Interviewer: What is the starting design, and how does it sit on its target?

Designer: It is an 84-residue minibinder that lays a beta sheet against helices of a bacterial 2-hydroxy-3-oxopropionate reductase. Every structure and outcome here is computed, and none comes from an experiment.

Interviewer: The target sequence is: MGPHGAGQLAKLANQMIVGITIGAVAEALLLAERGGADPAKVREALRGGFADSRILEVHGQRMVERDFAKRAAITVQIKDLRNALTTGAELGFDAPITQLFEQLYRSAADHGWADADHAGLWLELARRNGMK

The binder starts as: GTYHFEVELGDVKTLEEALDKAIAIMKERGLPTDVERIDDPDPDEFSSSYVYEYLAKNKNGEVSVDLLPLDGKAYAVFDVELPQ

Predicted structure:
């Protein structure tokens, strides 16, 4: 094992995928809603297919219900994505998707959602699009 | 300040066992030990398909610990934040 242990690297991979997938689900459900579809029905239609994930199931439900009470705070997600970016830099690894999402979560925190659940990235994406 | 470390927990078969070992390590190092699981728990079984994350916080500091199986071994990954 190099200067970073395998356990830590697995944790970073997990947090990258969780953080990114939350944003993907949020943006997709918001797009569908903007177009006139019911996001609850869209979420259910995607279950079981290649777009399905535990994030679509759990965090997608929070988005549909507008339930962003803190479970895992946006500030925690920011810390974990920054750790991934720092480790990437030390390894000479470019993580543009993680970089974009760290910025998006930071923007959510800056707009008053630092202590919202990390599914609350939905709120930032909705704000950017004039949606509620 | 902040730092991180990881410990291979050895032959661990249950989440309860892994958590007990992690808490013992935290106690030995004088870290907060009153853990709360971050996000809703799902499986009670220690599974390679899940990373189990806990937070402990008191007046002297904060530690997050992630428990995961990897390559047939159990790991605890600690991120420590101490006040000045």
């Amino acid at each position: 094992m190099g200067p970073h242990g395998a356990g830590q690297l697995a944790k970073l991979a997990n947090q990258m995928i969780v953080g990114i997938t939350i944003g993907a689900v949020a943006e997709a459900l918001l797009l569908a809603e903007r177009g006139g579809a019911d996001p609850a029905k869209v979420r259910e239609a995607l279950r079981g297919g290649f777009a399905d994930s535990r994030i679509l199931e759990v965090h997608g439900q929070r988005m549909v219900e507008r339930d962003f009470a803190k479970r895992a705070a946006i500030t925690v997600q920011i810390k974990d994505l920054r750790n991934a970016l720092t480790t990437g830099a030390e390894l000479g690894f470019d993580a543009p998707i993680t970089q974009l999402f760290e910025q998006l979560y930071r923007s959510a925190a800056d707009h008053g959602w630092a202590d919202a659940d990390h599914a609350g990235l939905w709120l930032e994406l909705a704000r950017r699009n004039g949606m509620k | 300040g902040t730092y991180h470390f990881e410990v291979e927990l050895g032959d661990v078969k249950t989440l309860e066992e892994a958590l007990d070992k992690a808490i013992a390590i935290m106690k030995e190092r004088g870290l907060p030990t009153d853990v709360e699981r971050i996000d809703d728990p799902d499986p009670d079984e220690f599974s390679s398909s899940y990373v189990y994350e806990y937070l402990a916080k008191n007046k002297n500091g904060e530690v997050s610990v992630d428990l995961l199986p990897l390559d047939g071994k159990a790991y605890a990954v600690f991120d420590v934040e101490l006040p000045q």

Which residues meet?

Designer: The binder's His4, Glu6, Leu68, Leu70, Tyr75 and Val77 cover the target stretch from Gly5 to Lys11. Its Asp66 and Asp79 form salt bridges with target Lys11, while its loop residues Asp40 and Asp42 pair with target Arg62 and Arg54.

Interviewer: What do the binder mutations H4R, V51Q and D66Y do?

Designer: Predicted binding is essentially unchanged. Arg4 keeps the hydrogen bond to target Gln8, and loop residue Gln51 hydrogen-bonds to target Asn14, which valine only rested against. Tyr66 lies against Lys11 but gives up the salt bridge, so gains and losses may cancel.

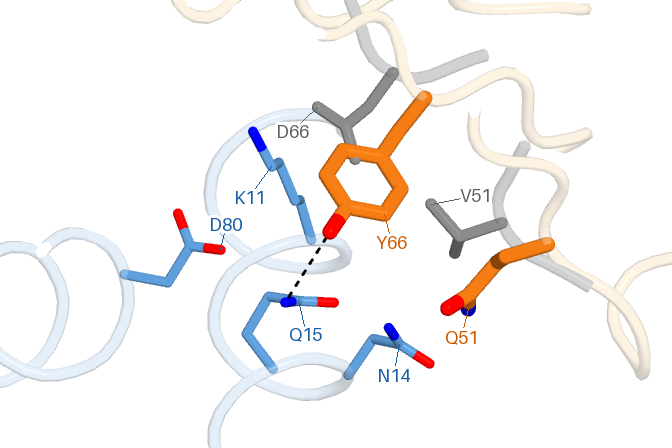
D66Y and V51Q near target Lys11 and Asn14, with old side chains gray, new ones orange and target residues blue. In every panel, a dashed line is a polar contact in that particular model; the text follows the consensus of the predictions, so the two can differ.

Interviewer: And D39F, L68V and D79P?

Designer: This variant is a poorer predicted binder, with no reliable pose. Proline removes Asp79's salt bridge to target Lys11 and may distort the strand, though shortening Leu68 or enlarging loop residue 39 could also matter.

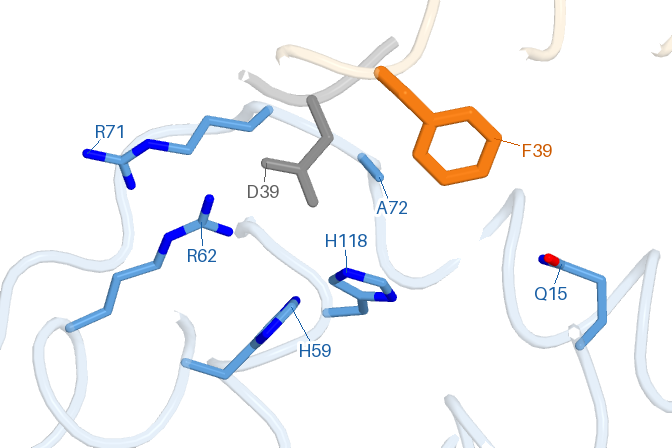
D39F near target Arg62 and Arg71.

Interviewer: What about H4K with V51Q?

Designer: Predicted binding stays about level. Lys4 hydrogen-bonds to target Asn83 instead of Gln8, and Gln51 reaches target Lys11 and Asn14, but binder Leu68 and Tyr75 lose their packing. The starting sequence remains the working design.

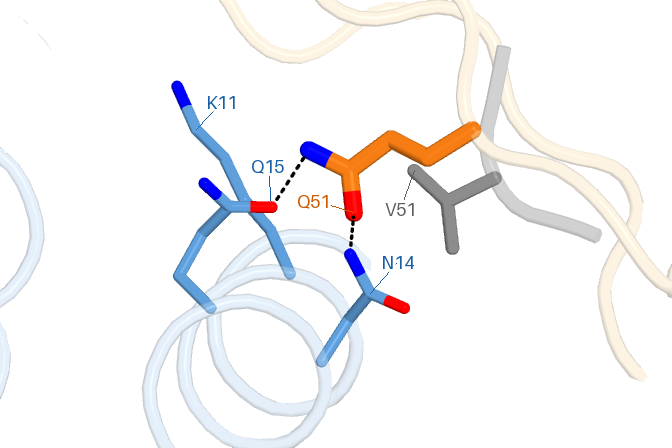
V51Q beside target Lys11, Asn14 and Gln15.

Interviewer: How do E6T and V51N fare?

Designer: Predicted binding is reduced, and the placement is uncertain. Glu6, on the first strand, hydrogen-bonds to the backbone of target Gly7 and Gln8. Threonine is probably too short for that, although Asn51 may contribute to the loss.

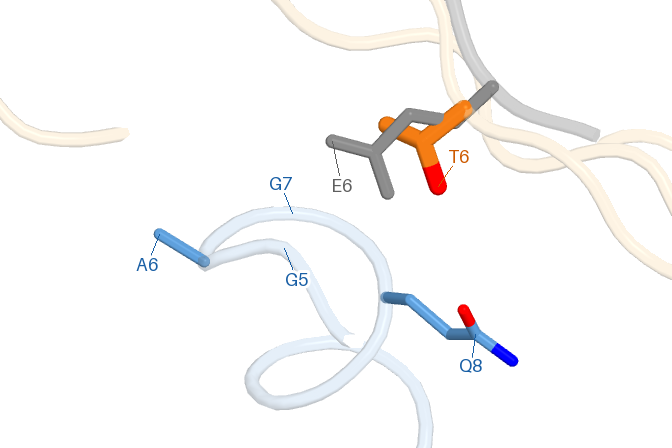
E6T beside target Gly5 through Gln8.

Interviewer: And L68S with L70N?

Designer: They make a poorer predicted binder, without a dependable pose. These third-strand leucines cover target Ala10 and Ala6, and polar replacements presumably suit those methyl groups less well.

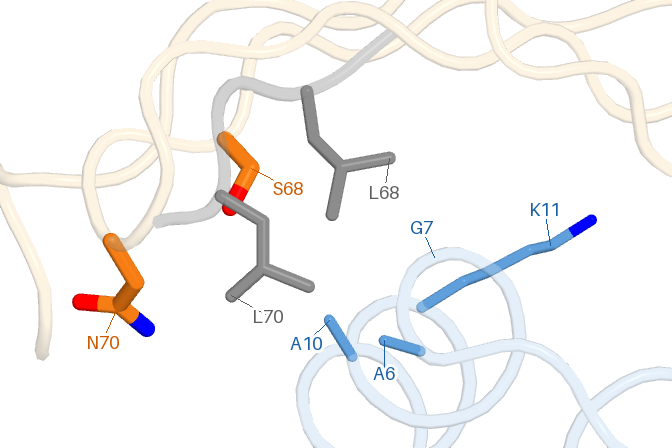
L70N and L68S laid onto the earlier pose, near target Ala6 and Ala10.

Interviewer: What happens with S64D and P69I?

Designer: Predicted binding is improved, and this becomes the working design. On the third strand, Ser64 only grazes target Lys11, whereas Asp64 forms a salt bridge with it, despite the target's nearby Asp80. Ile69 makes no lasting target contact, but replacing proline may steady the strand, so the credit could be shared.

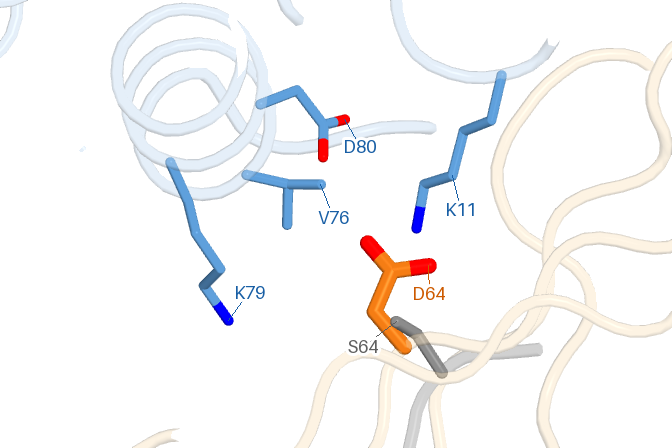
S64D among target Lys11, Lys79 and Asp80.

Interviewer: How about D64Q, V77H and D79Q?

Designer: Predicted binding is sharply reduced, and no trustworthy pose emerges. The glutamines remove charges that pair with target Lys11. Histidine may also crowd the spot where Val77, on the fourth strand, fits against target Gly7, Gln8 and Lys11.

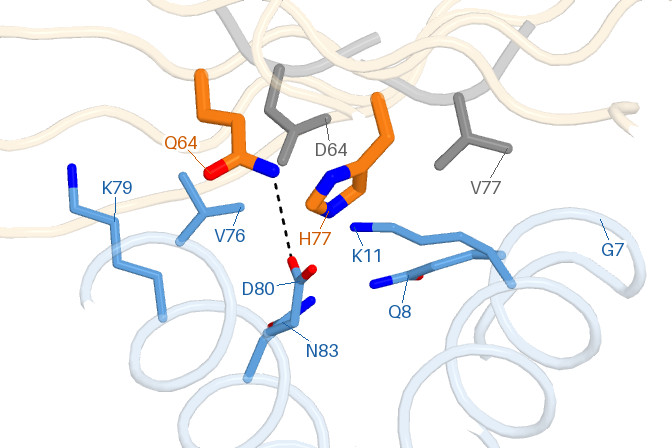
V77H and D64Q near target Gly7, Lys11 and Lys79.

Interviewer: And E62R with V77S?

Designer: This is a much poorer predicted binder, with no settled placement. Serine takes away valine's nonpolar bulk, while arginine puts positive charge where binder Glu62 brushes target Lys79. Either could hurt.

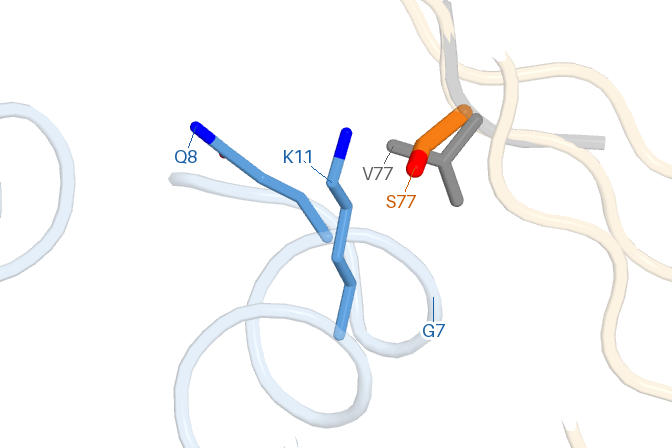
V77S laid onto the earlier pose, beside target Gly7, Gln8 and Lys11.

Interviewer: What comes of L68W, L70A and V77L?

Designer: Predicted binding is greatly reduced, and the pose is unreliable. All are nonpolar, so shape is the likely issue. Ala70 offers target Ala6 less cover, and the larger Trp68 and Leu77 may not fit where their predecessors meet target Lys11.

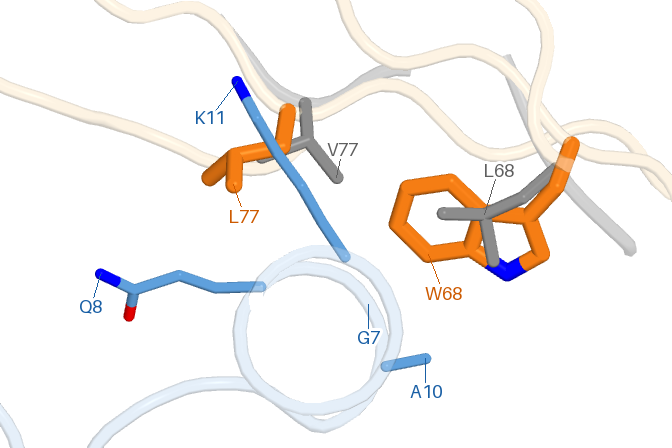
L68W and V77L laid onto the earlier pose, near target Gly7, Ala10 and Lys11.

Interviewer: And D39G, V51M and D66S?

Designer: The result is a better predicted binder, and all these mutations are carried forward. Gly39 makes a backbone hydrogen bond with the backbone of target Arg71, perhaps because glycine frees the loop. The long, flexible Met51 extends valine's contact with target Asn14 to Lys11 and Gln15. Ser66 swaps a salt bridge to Lys11 for a hydrogen bond, while binder Asp79 gains a bridge to target Lys79. Their separate effects are unknown.

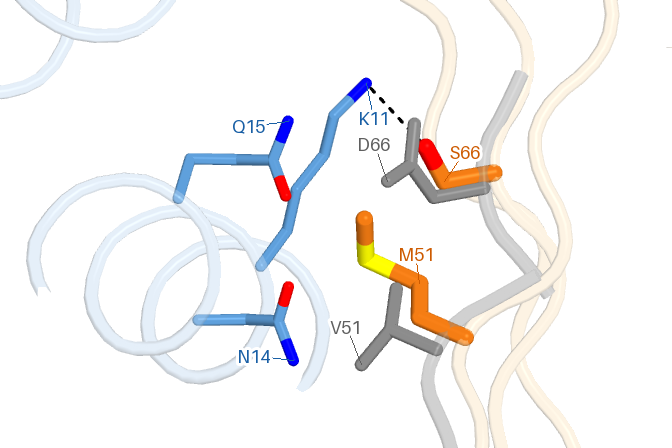
V51M and D66S against target Lys11, Asn14 and Gln15.

Interviewer: What do M51R and E53T give?

Designer: A poorer predicted binder. Arg51 keeps only the contact with target Asn14, and its charge may sit badly near Lys11. On the second strand, Thr53 removes Glu53's like charge near target Asp80 but makes no stable contact itself.

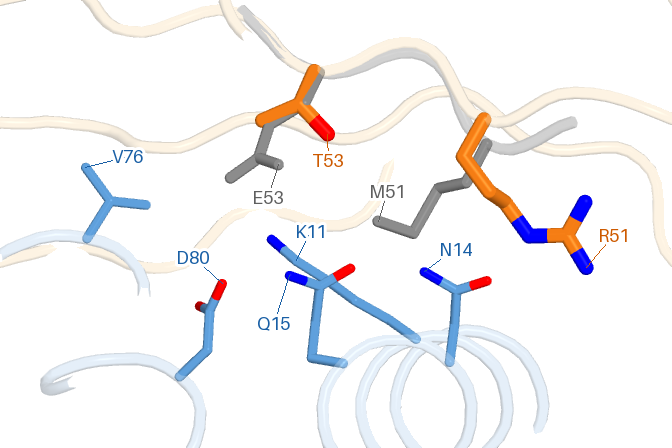
M51R and E53T near target Lys11, Asn14 and Asp80.

Interviewer: How about I23V, D42Y and K73I?

Designer: Predicted binding is improved, making this the working design. None of the new residues consistently touches the target, and Asp42 by now only skims target Arg54, so their contacts don't explain it. Elsewhere, binder Glu53 and Asp79 gain hydrogen bonds to target Gln15 and Asn83, and Asp40 trades its salt bridge with Arg62 for a backbone hydrogen bond.

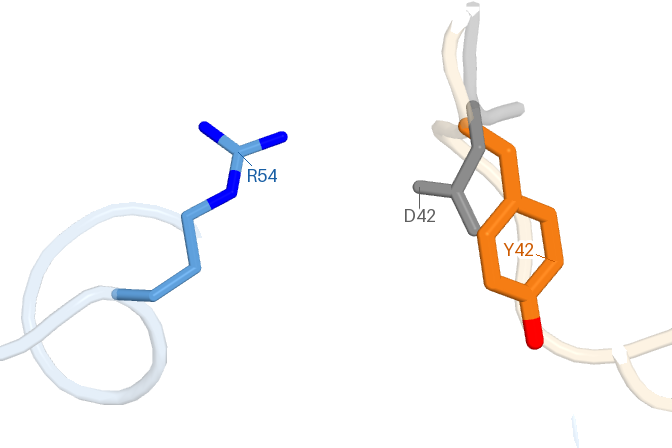
D42Y near target Arg54.

Interviewer: And H4L, E6Q and E53N?

Designer: Here predicted binding is reduced. Gln6 keeps the hydrogen bonds to the target backbone, but Leu4 cannot hydrogen-bond to target Gln8 and Asn53 hardly reaches Gln15. Binder Asp79 also loses its bridge to Lys11. These lost polar links plausibly add up.

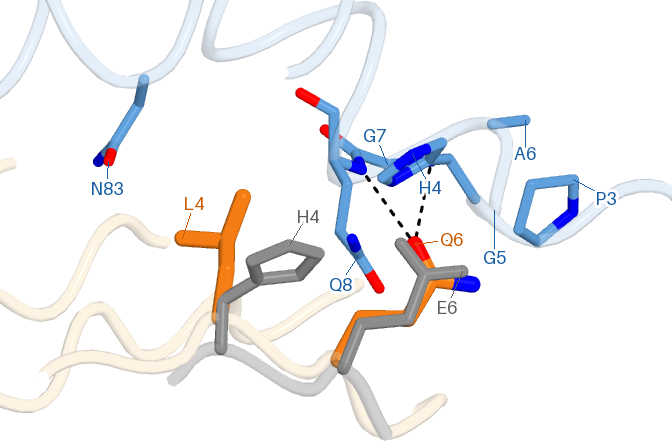
E6Q and H4L near target Gly7 and Gln8.

Interviewer: What about G39N, M51V and E53S?

Designer: That variant is a far poorer predicted binder, and its pose shifts. The backbone bond to target Arg71 goes, Val51 loses methionine's packing, and Ser53 drops the bond to target Gln15. Valine touches Asn14 in the starting design, so its detachment here may reflect the shift.

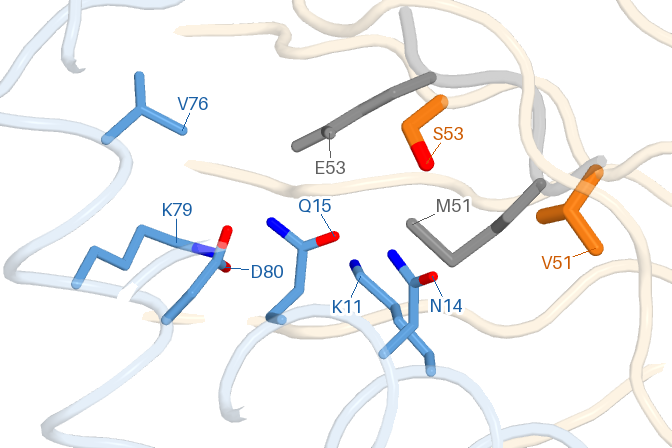
M51V and E53S near target Lys11, Asn14 and Gln15.

Interviewer: And E6R with E53R?

Designer: Predicted binding is heavily reduced, with no credible pose. Arginine's side chain cannot accept the hydrogen bonds Glu6 likely takes from the backbone of target Gly7 and Gln8. Arg53 might suit target Asp80, but both charge reversals could repel the nearby lysines.

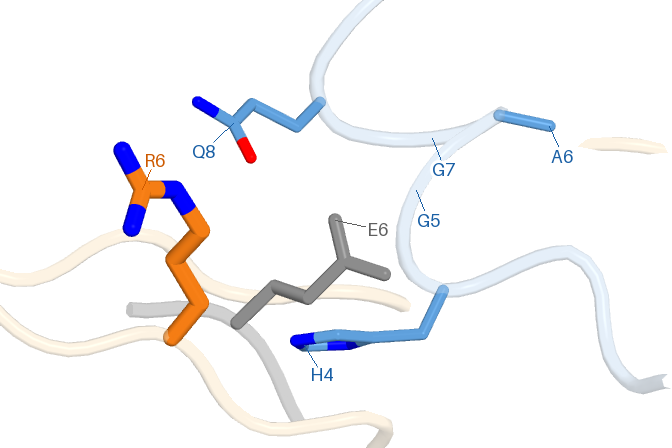
E6R beside target Gly5 through Gln8.

Interviewer: How do D40W and E53H turn out?

Designer: They give a poorer predicted binder. Trp40 rests on target Val58 but loses the bond to Arg62, and His53 only grazes Gln15, which binder Met51 also stops touching. The new nonpolar contact apparently doesn't compensate.

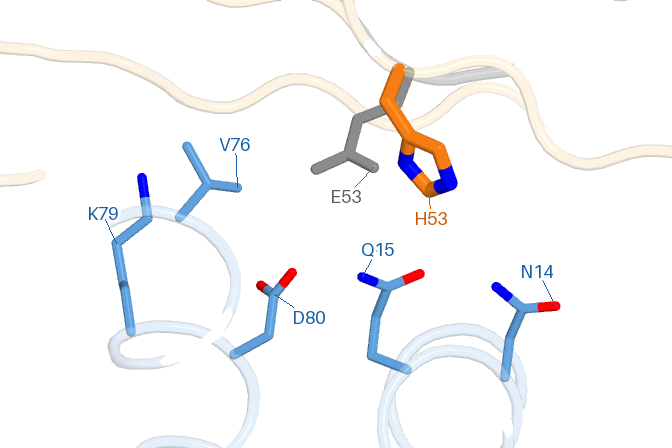
E53H near target Asn14, Gln15 and Asp80.

Interviewer: Which design is best overall?

Designer: The one carrying I23V, D39G, D42Y, V51M, S64D, D66S, P69I and K73I. It is a far better predicted binder than the start, with a confidently modelled interface.

Its sequence is: GTYHFEVELGDVKTLEEALDKAVAIMKERGLPTDVERIGDPYPDEFSSSYMYEYLAKNKNGEVDVSLLILDGIAYAVFDVELPQ

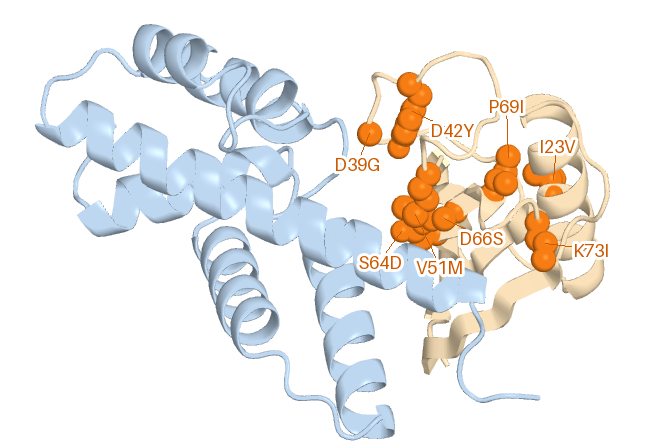
The final complex, with the target pale blue, the binder pale orange and side chains that differ from the start as orange spheres.

Interviewer: So what does this target want from a binder?

Designer: The predictions favor binder aspartates at 64 and 79 for target Lys11 and Lys79, with Ser66 alongside. They favor Val77, Tyr75 and Leu70 fitted over target Gly7 and Ala6, and hydrogen-bonding side chains at 4 and 6 for target Gln8 and the neighboring backbone. In the loops, Gly39 and Asp40 link to target Arg71 and Arg62, while Met51 spreads across Lys11, Asn14 and Gln15.

Since the mutations come in groups, the cautions are inferences. Avoid resizing or adding polarity at binder positions 68, 70 and 77, stripping the acids around target Lys11, or adding positive charge near it. Keep Glu53 too: despite its closeness to target Asp80, every variant replacing it is a poorer predicted binder.